Q: What surface does this minibinder cover?

A: A mostly helical patch of the fungal protein Secreted in xylem 5, where tyrosines and aliphatic side chains lie among polar ones. All structures and binding effects here are computed, not measured, and may be mistaken.

Q: Here is the target: MVKFTATLVAALAVFAPAAEAKTCKKSLTYCGYILLQRGNYYDQIRGALSDAGKPNNDPNWINQSRFYCVGGSDGSIRYVDHCSNCKNGGNGHSDFC

And the starting binder: QSEQQRRYFQNPENLRQFMQLLRDQPEPEEAIEAFERFLENYPGGDEAEKERMLRQFKRFLRQ

Backbone model:
Amino acid sequence: MVKFTATLVAALAVFAPAAEAKTCKKSLTYCGYILLQRGNYYDQIRGALSDAGKPNNDPNWINQSRFYCVGGSDGSIRYVDHCSNCKNGGNGHSDFC
Amino acid sequence: QSEQQRRYFQNPENLRQFMQLLRDQPEPEEAIEAFERFLENYPGGDEAEKERMLRQFKRFLRQ
């Protein structure tokens, strides 16, 4: 019974959909800092860097790496490469080194 | 998880590096909008904290 009360609180938090983070667009490539601006991608970025055997706690690697948006409701991403100066490609366009 | 993103940005150097990257937008208005979107998704921050961060970013843009 108590567990349903906690679930209801979590559901209420999710019930504010206008504040939901933007998911990445499938097949686009993003700079890390662009993903961080779009939503709560920090853990996903660290996971993608770790999966690729790259530094995952260095702000340069977090911000300046490019990530491919696999898609899906959770916005899954995969590491692509690391730029010296990752550039925003604009709405609807992949980011680039 | 989401608290880890907040802790990452509570480090002043991490926040400054992020702000520098957002400042390099073509238009200052776009930089402000990007930072506002970031704040909308900023986990765990209350309105006063977000307001201070936005003022900090606006000051940063004027430098």

Binder L22 in helix 2 and F38 in helix 3 both rest against target Q37. Tighter or looser after L to T at position 22 plus F to P at position 38?

A: Much looser, the prediction says, with no reliable placement on the target. Both mutations remove hydrophobic bulk and proline may disrupt helix 3, but their effects can't be separated.

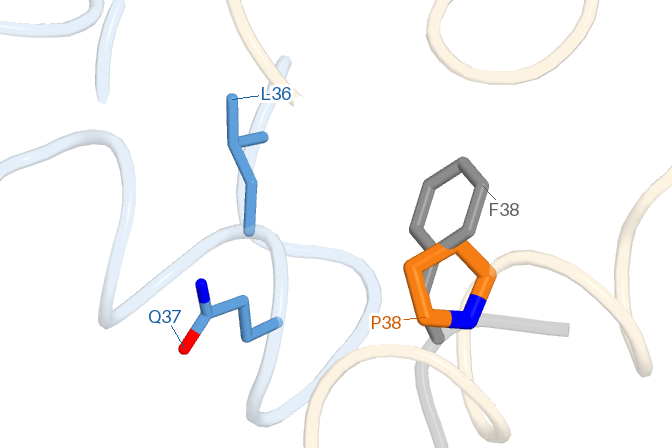
F to P at position 38 near target L36 and Q37, with the old side chain gray, the new orange and target residues blue. Each close-up shows one of several predicted models, with close polar atoms joined by dashes; a bond that most other predictions lack is treated as absent in the text.

Q: True or false: L to F at position 22 alone, changing that same contact with target Q37, matters very little.

A: False; predicted binding deteriorates sharply, and the bound arrangement is uncertain. A rigid ring may not fit where leucine did.

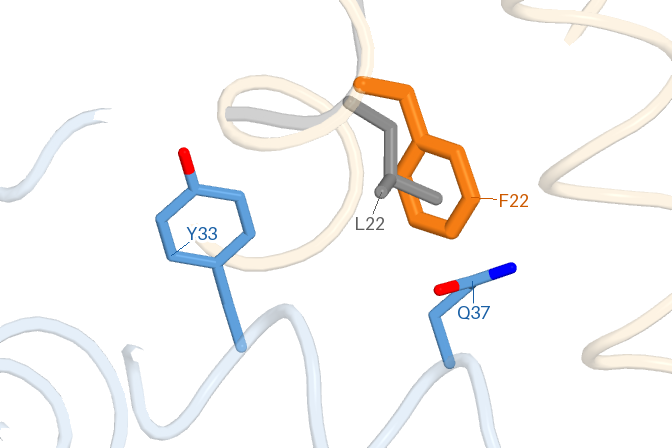
L to F at position 22, overlaid on the earlier pose, with target Y33 and Q37.

Q: In helix 2, binder Q17 grazes target P59, N60 and N63, and binder Q25 hydrogen-bonds to target N88. Does Q to R at position 17 plus Q to K at position 25 help?

A: No, it is predicted to bind far worse, with no convincing complex. Either new positive charge might suit these uncharged partners poorly.

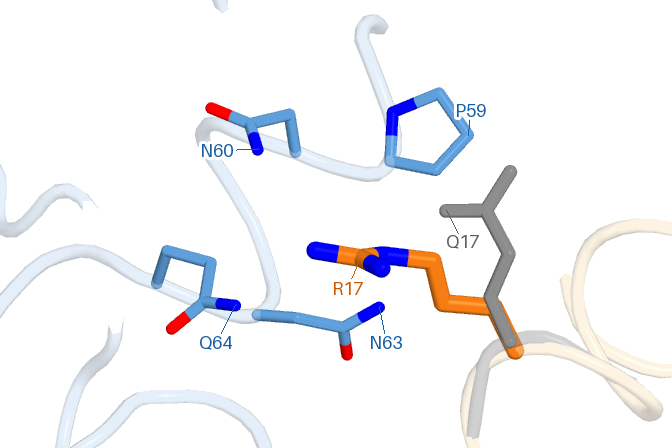
Q to R at position 17, overlaid on the earlier pose, with target P59, N60, N63 and Q64.

Q: Binder L21 in helix 2 contacts target Y33 and N63; binder E36 in helix 3 has no steady partner. Up, down or flat after L to P at position 21 plus E to L at position 36?

A: Up, in the prediction, so this becomes the best design so far and both mutations carry forward. Binder P21 keeps the target Y33 contact, binder L22 shifts from target Q37 to Y33, and binder Q17 settles against target P59. Binder N41 gains a hydrogen bond to target Q37's backbone, while binder Q25 loses its own to target N88. Proline may reshape helix 2 usefully, but neither mutation can be credited alone.

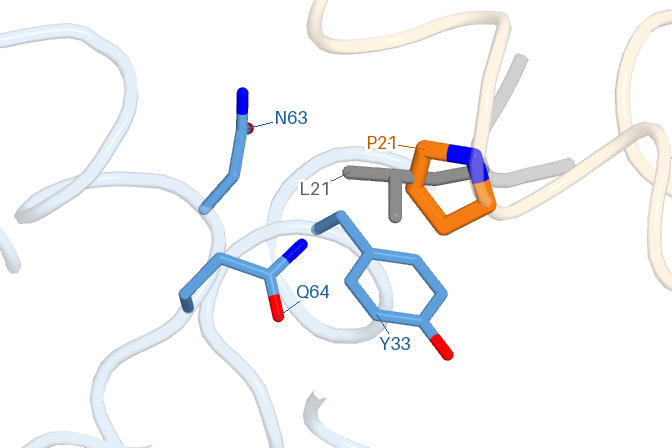
L to P at position 21, with target Y33, N63 and Q64.

Q: Binder Q5 in helix 1 lies against target Y42 and hydrogen-bonds to the target backbone at Y41 and Y42. Is Q to P at position 5 worth synthesizing for tighter binding?

A: No, expect far worse binding. Proline still touches target Y42 but cannot donate hydrogen bonds, and binder F9 leaves target L36. Helix 1 may be distorted.

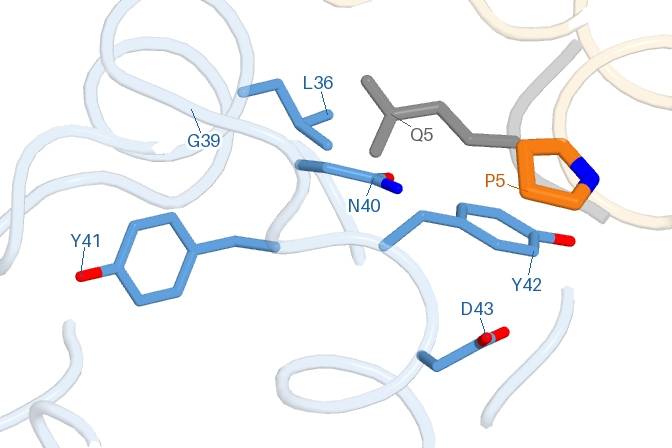
Q to P at position 5, with target L36 and G39 through D43.

Q: Neighboring binder Q4 touches target Y42 and D43. Tighter or looser after Q to E at position 4?

A: Looser, as modelled. Glutamate stays against target Y42 but brings a negative charge close to target D43, which probably repels it.

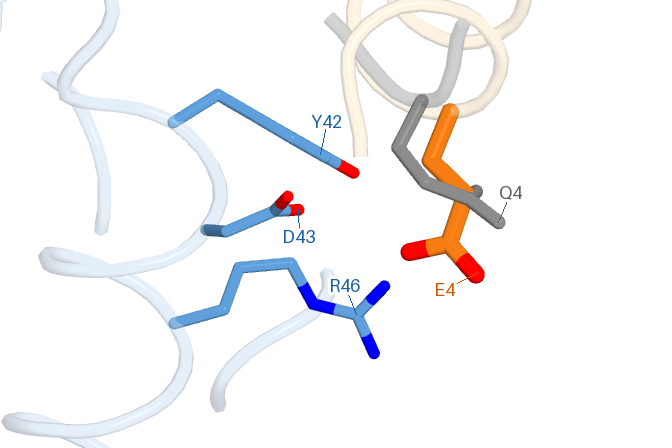
Q to E at position 4, with target Y42, D43 and R46.

Q: Binder K58 in helix 4 makes no lasting target contact. True or false: K to L at position 58 changes little.

A: True, by prediction. Leucine only brushes target L8, apparently too lightly to matter, and the mutation is not kept.

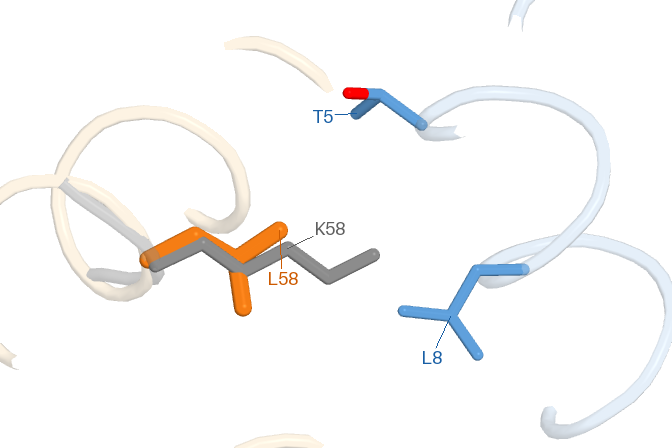
K to L at position 58, with the old binder overlaid on the new pose near target T5 and L8.

Q: Binder F38 still leans on target Q37. Does F to I at position 38 improve binding?

A: No, computed binding falls steeply, and no dependable pose emerges. Branched isoleucine probably can't replace a flat ring lying against glutamine.

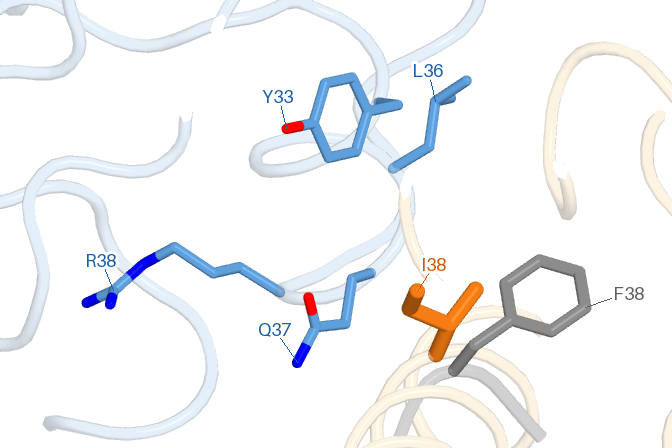
F to I at position 38, overlaid on the earlier pose, with target Y33, L36, Q37 and R38.

Q: Back to binder Q5 and its bonds to the target backbone. Up, down or flat after Q to E at position 5?

A: Down, in the prediction. Contact with target Y42 survives but the hydrogen bonds go, plausibly because glutamate has glutamine's shape without its donor group.

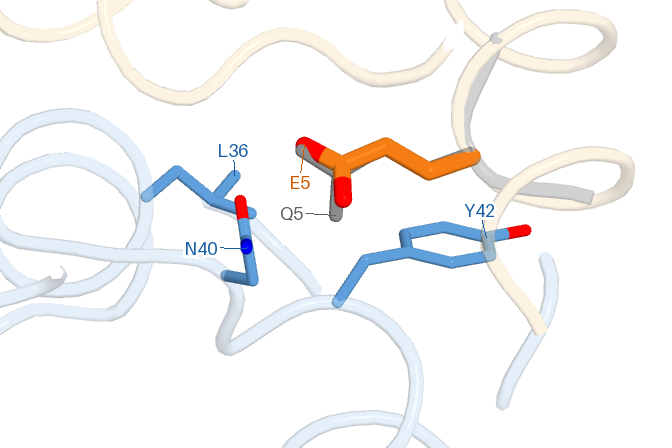
Q to E at position 5, with the old binder overlaid on the new pose near target L36, N40 and Y42.

Q: Binder F18 in helix 2 nestles against target Y33 and L36. Is F to D at position 18 worth making?

A: No, the mutant is expected to bind far worse, and its placement is unclear. Burying a charge against that hydrophobic surface is probably costly.

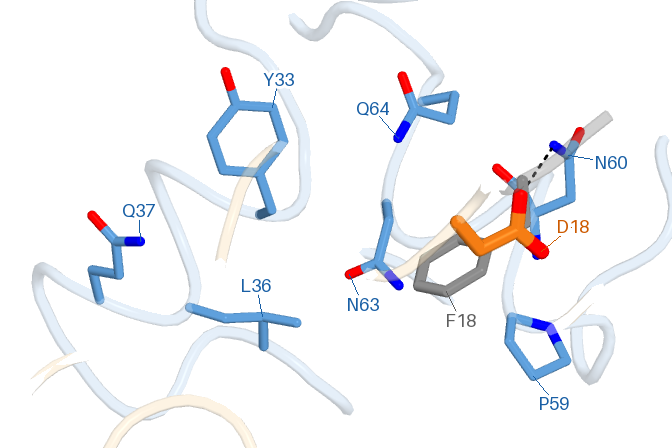
F to D at position 18, with target residues including Y33, L36 and Q37.

Q: Binder Y8 in helix 1 sits against target Y42 and I62. Tighter or looser after Y to L at position 8?

A: Far looser, as computed, without a trustworthy pose. Leucine is hydrophobic but may lack the ring's reach and flat face.

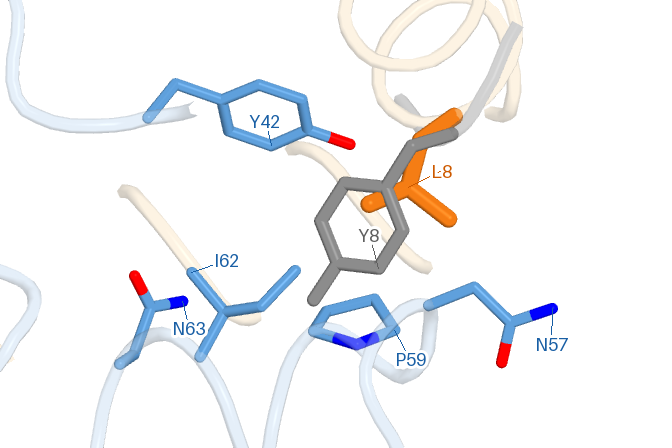
Y to L at position 8, with target Y42, N57, P59, I62 and N63.

Q: True or false: Q to F at position 5, replacing the glutamine bonded to target Y41 and Y42, changes little.

A: False; modelled binding deteriorates greatly. The ring contacts target N40 and Y42, but that packing seems a poor substitute for a slim, polar amide.

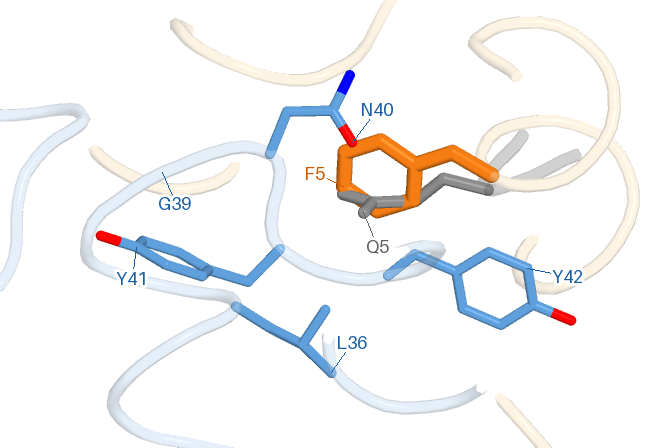
Q to F at position 5, with target L36 and G39 through Y42.

Q: Does Y to V at position 8, where tyrosine meets target Y42 and I62, improve binding?

A: No, predicted binding is much worse, with no well-defined complex. As with leucine, a smaller aliphatic group probably can't span this surface.

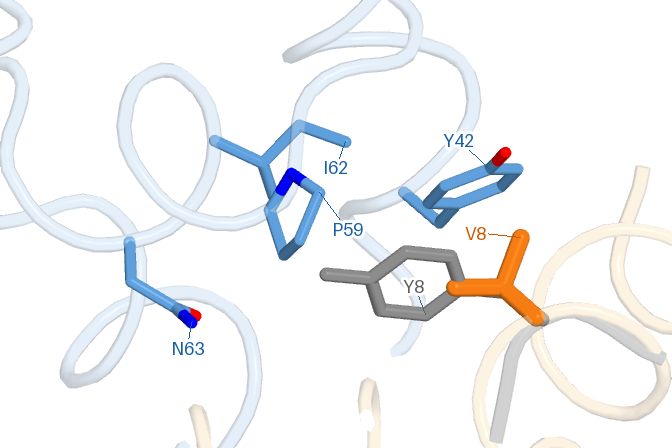
Y to V at position 8, overlaid on the earlier pose, with target Y42, P59, I62 and N63.

Q: Binder P26 lies in a loop, with no consistent target contact. Up, down or flat after P to M at position 26?

A: Up by a large predicted margin, making this the best design so far. Methionine only skims target I34 and N88, but binder Q25 now lies against target K87 and hydrogen-bonds to target N88's backbone, and binder N14 meets target P59. Removing proline may free the loop to reposition its neighbor. The gain comes even though binder Q5 loses its hydrogen bonds.

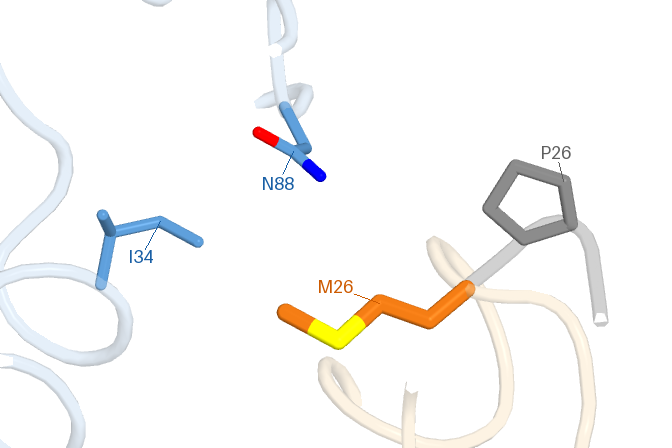
P to M at position 26, with the old binder overlaid on the new pose near target I34 and N88.

Q: With that methionine kept, binder Q5 simply rests on target Y42. Is Q to E at position 5 worth making here?

A: No, expect far weaker binding, with no reliable pose. Lost hydrogen bonds therefore can't be the whole explanation at this position; the charge itself may be unwelcome.

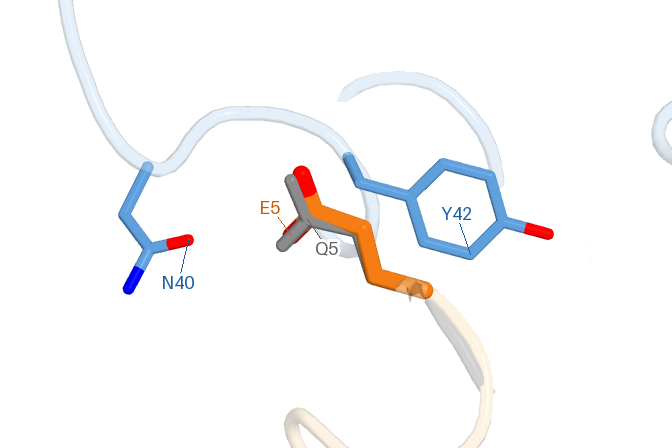
Q to E at position 5, overlaid on the earlier pose, with target N40 and Y42.

Q: In helix 3, binder A34 touches target Q37, and binder R37 hydrogen-bonds to it. Tighter or looser after A to N at position 34 plus R to W at position 37?

A: Looser, by prediction. Asparagine contacts and hydrogen-bonds to target Q37, while tryptophan hardly reaches it. Binder Q5 regains its bonds, but binder Y8 loses target P59. The losses may outweigh the gains, though neither mutation can be blamed alone.

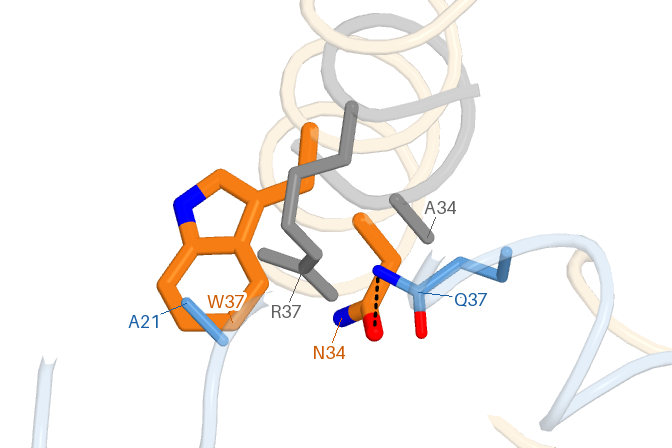
A to N at position 34 and R to W at position 37, with target A21 and Q37.

Q: Which design is best overall?

A: The one combining L to P at position 21, E to L at position 36 and P to M at position 26. It is predicted to bind far better than the start, with a confidently modelled interface: QSEQQRRYFQNPENLRQFMQPLRDQMEPEEAIEAFLRFLENYPGGDEAEKERMLRQFKRFLRQ

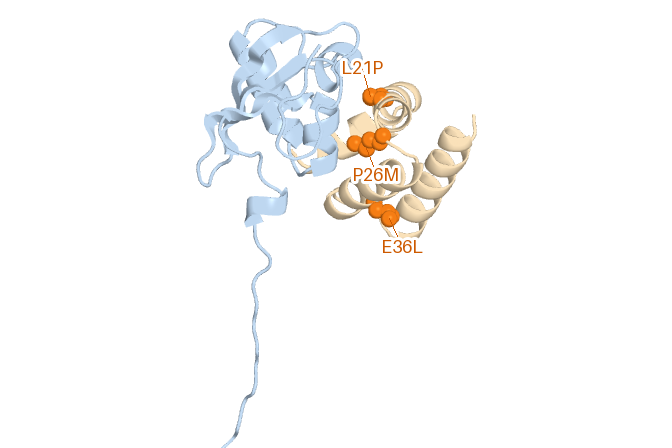
The final complex, with the target pale blue, the binder pale orange and side chains that differ from the start as orange spheres.

Q: What does this target want from a binder?

A: The predictions favor aromatic anchors: binder Y8 on target Y42, P59 and I62, binder F18 on target Y33, L36 and Q37, and binder F38 on target Q37. Around them, they favor neutral glutamines at binder positions 4 and 5, and another at 25 reaching target K87 and N88. Methionine is preferred to proline at binder position 26. Binder P21 with L36, and A34 with R37, are supported only as pairs.

They disfavor swapping the anchors for smaller side chains, acids at binder positions 4, 5 or 18, proline at 5, phenylalanine at 5 or 22, and positive charges at 17 and 25 together.